The starting design is a nanobody modelled against a PD-(D/E)XK nuclease domain-containing protein. All structures and binding effects here are computational predictions, with no experimental measurement behind them.

Target: MEKKTNSLSETTPTNKANKTGNQLEQFVARTLESRGYTEFWNHKKQVFENRKAVGGKQYAQQVPCGTSIYETQRKCDFLVLNKEKFPEGLIIECKWQQSSGSVDEKYPFSLFNIIKIGVPTIILLDGGGYKKAAMDWLKDQVDPRRALIGVYSMSEFQTQVNNGFLG

Starting nanobody: QVQLQESGGGLVQPGGSLRLSCIASGRFSGDLPVGWFRQVPGKERTFVSGIASSTEPTYYVNSVKGRFTISRDRAKNTVYLQMNSLKPEDTAVYYCAALLDSDDGLYWGQGTQVTVSS

Structure prediction before any mutation:
């Protein structure tokens, strides 16, 4: 099975880097590539529907990946494809938060969306500003039967990866 | 665009019950996700319970599981929080909140006071 070629515009060095300016998203991309994943850059619109047919280790960013609880198309931060490890696909949602406030209050609604979409999902939450009680509540909602399979800080995610989470 | 109105708060003795109502008006899907939050003066507002769509799934913080029940009456555009076996630590202003789109801010009601006191 042959991998898709990169987009003809991928030689512009600042275009793609500027779109991933989030520190946590950059960490995830580098971690995936260190584990042998290759980015699916030029087929984002179709990759979600075809996720089960993709062989090899691949990922895509900012992927349309189902319909939200608001009946609108939702974009996932990462869709990770590995037929052996994640036969249904894996979604990674990144939240970098340096102060508490109304963002913490949205965590229950983030969970509602994850359950609606129904694809195995982890949330990466870091930046140090979130309320501990809100993170603890979100971690308590981890349940593979309900799609949220993990909530990790950056360092906890690295530990999971070191232990074979991404294969 | 969505306006939320809470009602049903009051003073109750420990072990008592109250039912809070959150009536939504304006434009919404009818399956609008709603959360109940509470705030003690001087503390941050915290999540209590939520309902993700029509009647399920529902969610609760551990401290209220088994005592509080969230439900929806779609015909009345109303979300209820049935609070049983109330304790003094449940004393707070209770707010309902809705999120129309994941990129929007939360829409809040005005709050309703619940006081559990002997």
């Amino acid at each position: 099975m042959e991998k898709k070629t990169n987009s003809l515009s991928e030689t512009t060095p600042t275009n793609k880097a500027n779109k991933t300016g989030n520190q946590l998203e950059q960490f995830v991309a580098r971690t995936l590539e260190s584990r042998g994943y290759t980015e699916f850059w030029n087929h984002k619109k179709q990759v979600f529907e075809n996720r089960k047919a993709v062989g090899g280790k691949q990922y895509a960013q900012q992927v349309p990946c189902g319909t939200s609880i608001y009946e609108t198309q939702r974009k996932c931060d990462f869709l990770v494809l590995n037929k052996e490890k994640f036969p249904e696909g894996l979604i990674i949602e990144c939240k970098w938060q340096q102060s508490s406030g109304s963002v913490d209050e949205k965590y229950p609604f983030s969970l509602f969306n994850i359950i609606k979409i129904g694809v195995p999902t982890i949330i990466l939450l870091d930046g140090g500003g979130y309320k501990k009680a809100a993170m603890d509540w979100l971690k308590d909602q981890v349940d593979p039967r309900r799609a949220l399979i993990g909530v990790y800080s950056m360092s906890e995610f690295q530990t999971q990866v070191n232990n074979g989470f991404l294969g | 665009q969505v306006q939320l109105q809470e009602s049903g708060g009051g003073l109750v003795q420990p072990g008592g019950s109250l039912r809070l109502s959150c009536i939504a008006s304006g434009r919404f899907s009818g399956d609008l996700p709603v959360g109940w939050f509470r705030q003690v003066p001087g503390k941050e507002r915290t999540f209590v319970s939520g309902i993700a769509s029509s009647t399920e799934p529902t969610y609760y913080v551990n401290s209220v599981k088994g005592r509080f029940t969230i439900s929806r009456d779609r015909a009345k555009n109303t979300v209820y929080l049935q609070m049983n076996s109330l304790k003094p630590e449940d004393t707070a202003v209770y707010y309902c909140a809705a999120l129309l789109d994941s990129d929007d801010g939360l829409y809040w009601g005005q709050g309703t006071q619940v006081t559990v006191s002997s």

Numbering runs sequentially along each chain, not by an antibody scheme. The nanobody lies against a largely helical surface, using its framework as well as its loops. Framework F37 and W108 rest on the target's E105, and F47 covers its P108 and W137. The binder's E44 and R45 form salt bridges with target K131 and E105, respectively. CDR1 and CDR3 meet the target's F109, while CDR2 reaches its F112.

Each candidate carries swaps in the binder and is compared with the reference, the best design so far, initially this one.

## Candidate 1

With V34F and A52S, the modelled interaction gets much weaker. In the reference, V34 in CDR1 grazes the target's F109, and A52 in CDR2 rests on its F112. The candidate cannot be placed reliably, so its contacts explain nothing, and neither swap can be blamed alone.

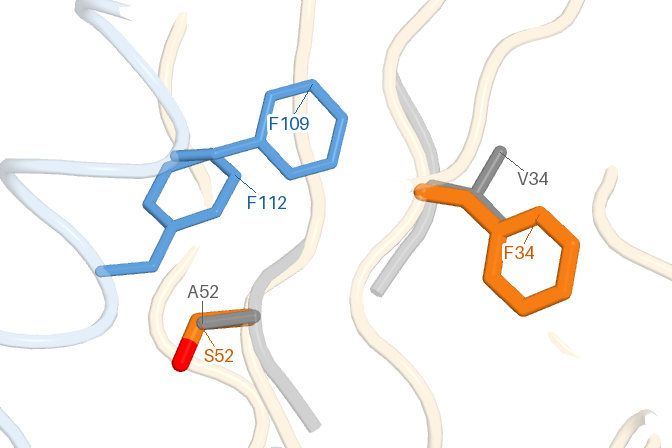
A52S and V34F near target F109 and F112, with old side chains gray, new ones orange and target residues blue. In every panel, a dashed line is a polar contact in that particular model; some don't hold up in repeat predictions, and the text doesn't count them.

## Candidate 2

P33T, G50R and D103S together weaken the modelled interaction sharply. P33 in CDR1 sat against target I69 and F109, while G50 and D103 skimmed target F112 and K106, respectively. Arginine may be too large for the glycine's place, but the binding position is now too uncertain to tell.

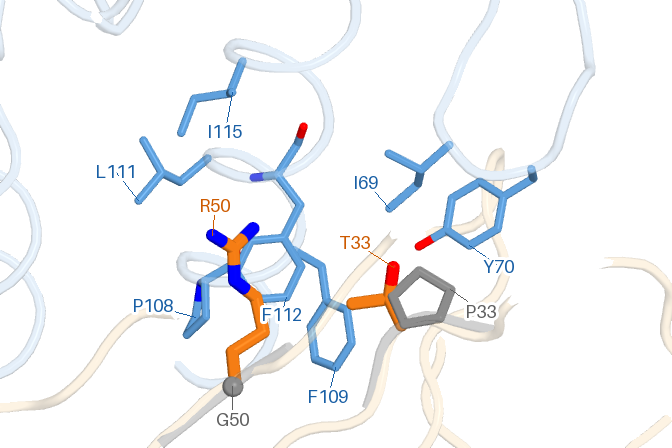
P33T and G50R laid onto the earlier design's pose, near target I69, F109 and F112.

## Candidate 3

S102E alone makes the modelled interaction far weaker. This CDR3 serine lay at the edge of target Y70, R74 and K106. Glutamate might seem suited to those positive neighbours, yet no dependable arrangement emerges. Perhaps the loop needs a small residue here.

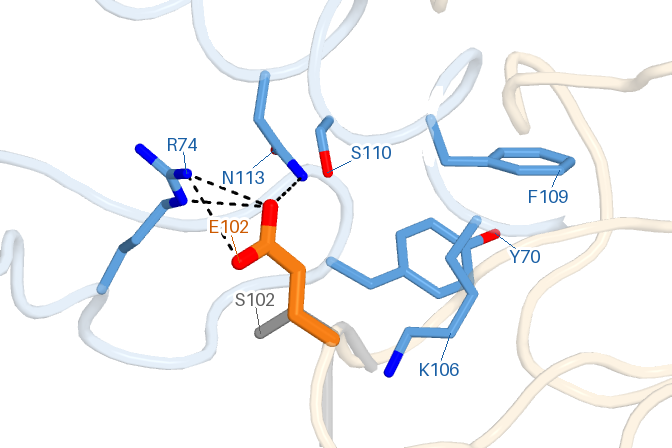
S102E beside target Y70, R74 and K106.

## Candidate 4

The modelled interaction falls off steeply with G35L and A98E. Both original residues are small and only brush the target's F109. Added bulk, or a charge against that ring, could disturb the fit, though the candidate has no trustworthy placement to confirm it.

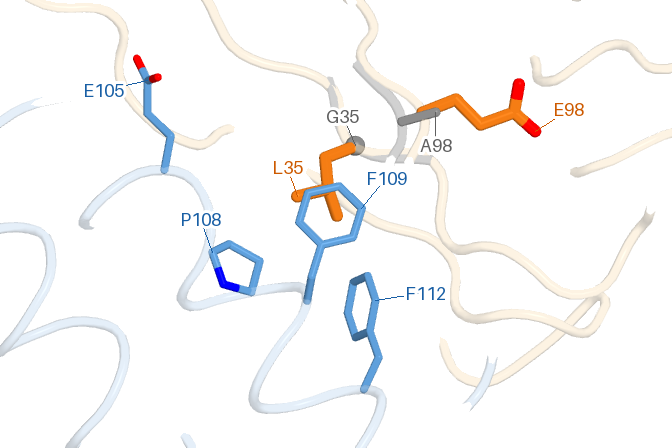
G35L and A98E laid onto the earlier design's pose, near target E105, P108, F109 and F112.

## Candidate 5

P33L with D101Y gives a weaker modelled interaction. Leucine keeps hydrophobic character where proline met target I69 and F109, and tyrosine replaces a CDR3 aspartate on the fringe of target Y70 and T72. The pose is again uncertain, leaving the cause open.

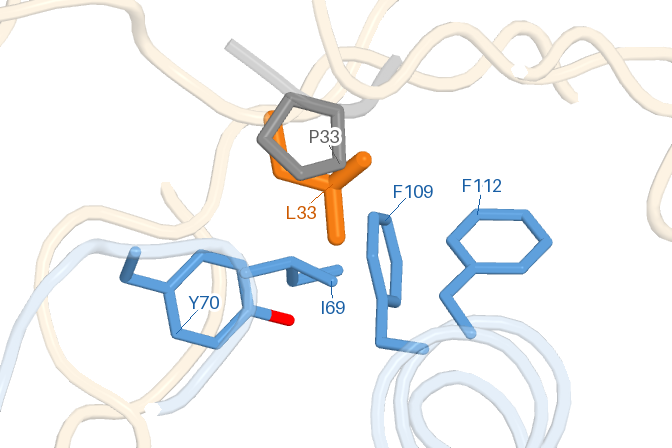
P33L near target I69, Y70, F109 and F112.

## Candidate 6

P33D strengthens the modelled interaction. The aspartate gives up target I69 but keeps F109, adds F112 and forms a salt bridge with K116. The binder's S53 also gains a hydrogen bond to that lysine, while its L99 loses contact with target Y70 and K106. Charge pairing beside the aromatic patch probably outweighs the lost packing. This becomes the reference.

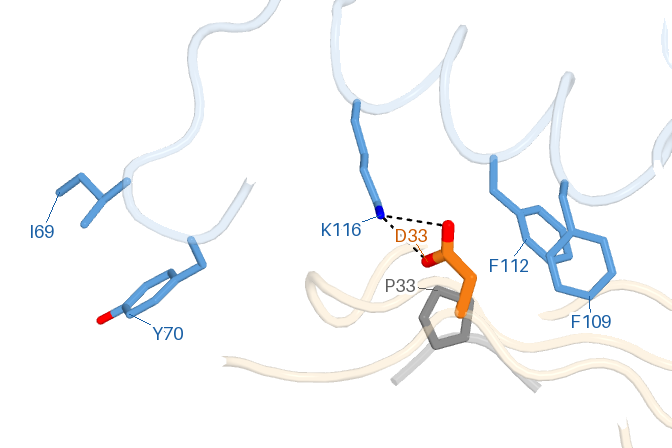
P33D with target I69, F109, F112 and K116.

## Candidate 7

L99N leaves the modelled interaction essentially unchanged. Asparagine lies against the target's F109 just as leucine did, suggesting that this CDR3 contact does not require a hydrophobic side chain. The reference keeps leucine.

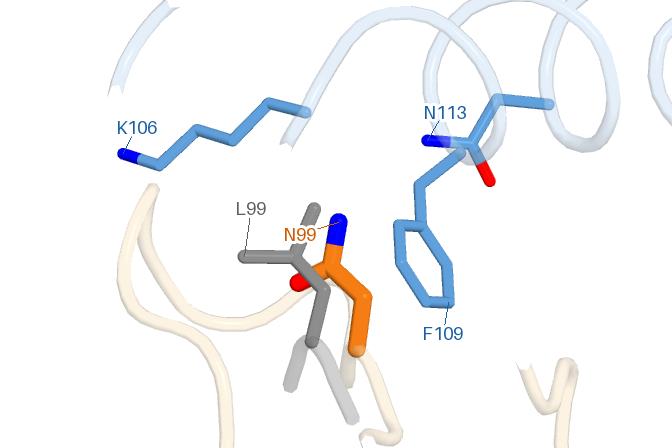
L99N near target K106, F109 and N113.

## Candidate 8

After S53W, the modelled interaction is weaker. The CDR2 serine hydrogen-bonded to target K116, whereas tryptophan leans on that lysine and on target I69. The added surface apparently does not compensate for losing a polar partner for the lysine's charged tip.

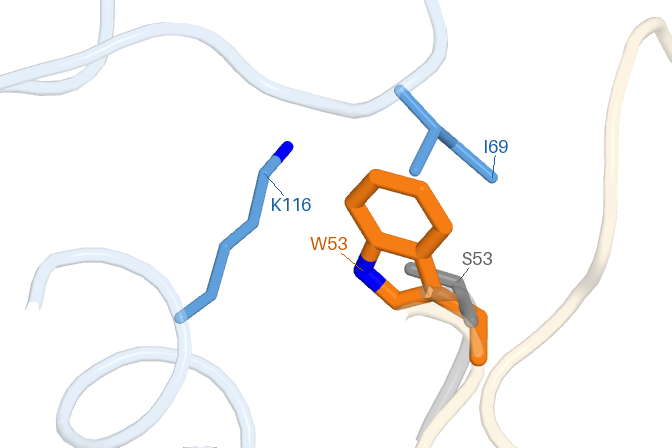
S53W beside target I69 and K116.

## Candidate 9

Combining A52S, P57V and L99Y makes the modelled interaction stronger. S52 stays against target F112, and position 57 in CDR2 makes no consistent contact before or after. Y99 retains target F109 and hydrogen-bonds to R74, which also gains a salt bridge from the binder's D101. Engaging that arginine is a plausible explanation, although no swap is isolated. A52S, also present in candidate 1, is evidently tolerable here. All three carry forward into the new reference.

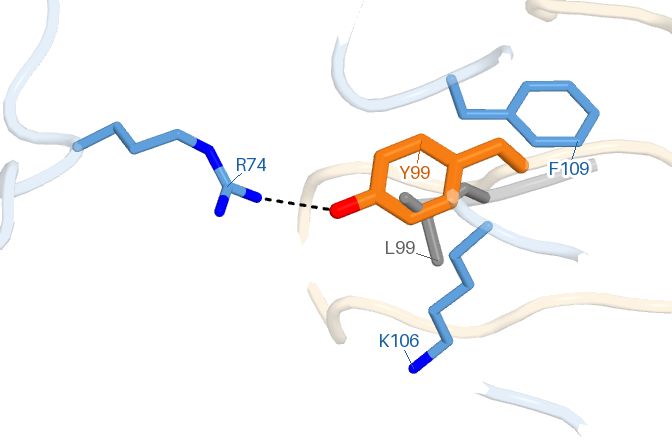
L99Y with target R74, K106 and F109.

## Candidate 10

G30N and T55D weaken the modelled interaction. N30 in CDR1 now brushes target Y70, but D55 in CDR2 loses threonine's light touch on target K116. The binder's S54 also leaves that lysine, and its Y60 and V61 disengage from target W137. New contacts, from binder D31 to target Y70 and binder V57 to target F112 and I115, seem insufficient compensation.

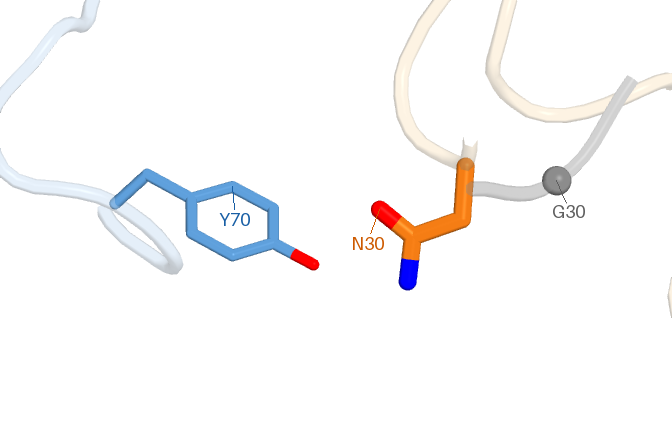
G30N beside target Y70.

## Candidate 11

The modelled interaction also weakens with V34F, T55D and D101W. F34 only skims target F109 and F112, as valine did. W101 lies against target R74 but sacrifices the salt bridge. D55, S53 and S54 all lose target K116, and S52 leaves target F112. These losses plausibly outweigh the gains of binder V57 at target I115 and binder Y59 at target Q141.

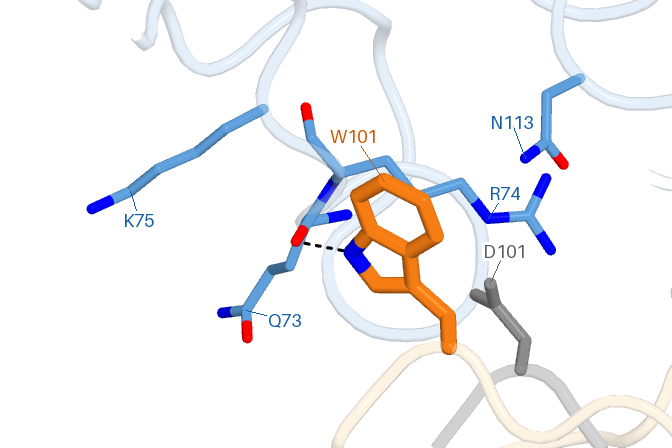
D101W near target Q73, R74, K75 and N113.

## Candidate 12

S52N plus S54A yields a weaker modelled interaction. N52 keeps its contact with target F112 and adds a hydrogen bond to that residue's backbone, while A54 touches target K116 as serine did. Farther off, the binder's V61 loses target W137. The local contacts do not explain the decline.

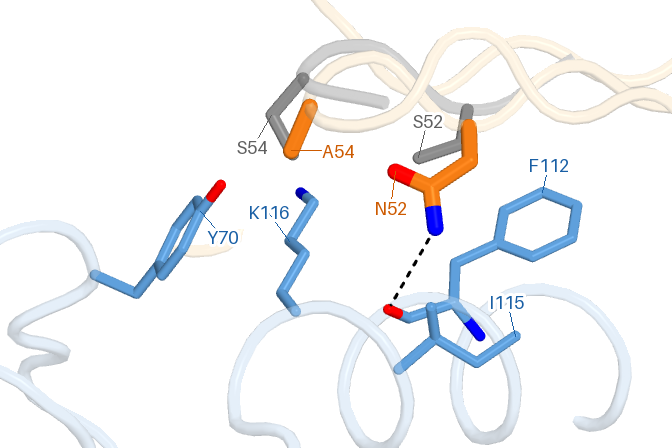
S52N and S54A near target F112, I115 and K116.

## Candidate 13

With G30N, T55D and D104Q, the modelled interaction comes out weaker. N30 makes no lasting contact, and Q104 in CDR3 preserves the backbone hydrogen bond to target K106. As in candidate 10, binder positions 54 and 55 lose target K116, and Y60 and V61 lose target W137, despite gains at target I115 and Q141. Every candidate carrying T55D has slipped, making it a suspect, but it never appears alone.

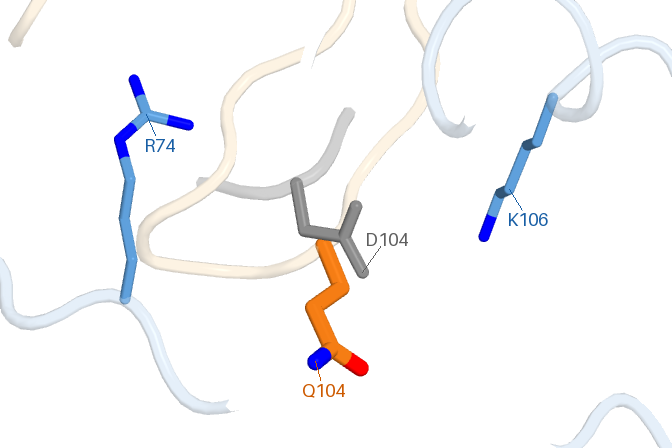
D104Q near target R74 and K106.

## Candidate 14

T55P and Y59K produce a stronger modelled interaction. Proline rests against target K116, which threonine only grazed, and may stiffen CDR2. In the same loop, K59 retains tyrosine's contacts with target L111, F112 and W137, presumably through its hydrocarbon stem, and adds a hydrogen bond to target Q141. The binder's V57 picks up target I115.

The gain comes although K59 is near the target's positive R146, and although binder S54 and V61 lose target K116 and W137, respectively. Those same losses therefore cannot by themselves account for earlier setbacks. The swaps share the credit and enter the reference together.

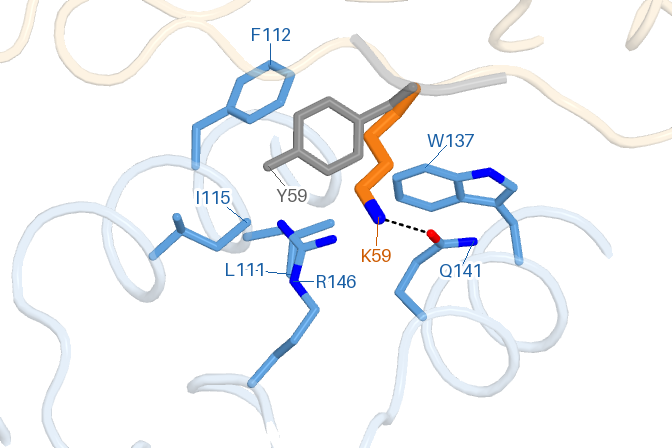
Y59K among target L111, F112, W137, Q141 and R146.

## Candidate 15

D33R and S102R leave the modelled interaction far weaker. Position 33 loses target F109, F112 and the K116 salt bridge, and position 102 loses its slight contact with target T72. The binder's D104 also loses its salt bridge to target K106. Repulsion between arginine and the target's K116 is a likely contributor, and bulk at 102 may add to it.

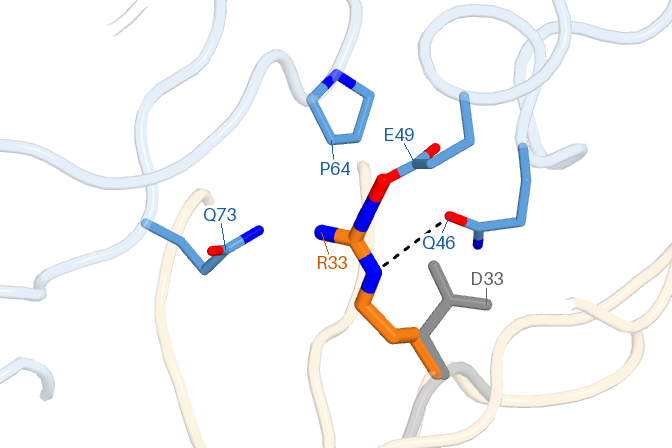
D33R, with the old binder laid onto the new pose, near target Q46, E49, P64 and Q73.

## What the predictions favor

The best design is candidate 14, carrying P33D, A52S, T55P, P57V, Y59K and L99Y. Its modelled interaction is far stronger than the starting design's, and its interface is predicted with confidence.

Final nanobody: QVQLQESGGGLVQPGGSLRLSCIASGRFSGDLDVGWFRQVPGKERTFVSGISSSPEVTKYVNSVKGRFTISRDRAKNTVYLQMNSLKPEDTAVYYCAAYLDSDDGLYWGQGTQVTVSS

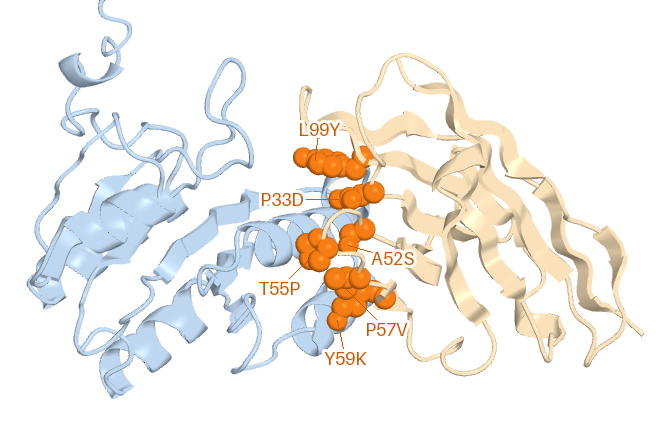
The final complex, with the target pale blue, the binder pale orange and side chains that differ from the start as orange spheres.

The predictions favor covering the target's hydrophobic patch while pairing with the charges around it. The binder's F37, Y99 and L106 cover target F109, its S52, V57 and K59 meet target F112, and its F47 and K59 contact target W137. Salt bridges join binder E44, R45 and D104 to target K131, E105 and K106, respectively, although the framework was never varied.

The clearest preference is aspartate at binder position 33, facing target K116. Nearby, serine suits 53 better than tryptophan, and proline at 55 is favored together with lysine at 59, whose long stem and polar tip both find partners. Position 99 tolerates varied side chains, and tyrosine's hydrogen bond to target R74 does not persist in the final model.

The predictions argue against glutamate at binder position 102 and, less certainly because they came with other swaps, against arginine at 33 or 102, aspartate at 55, and large side chains at 35, 50 and 98. A positive target residue nearby does not make every acidic swap useful: the one that helps here actually forms its salt bridge in the model.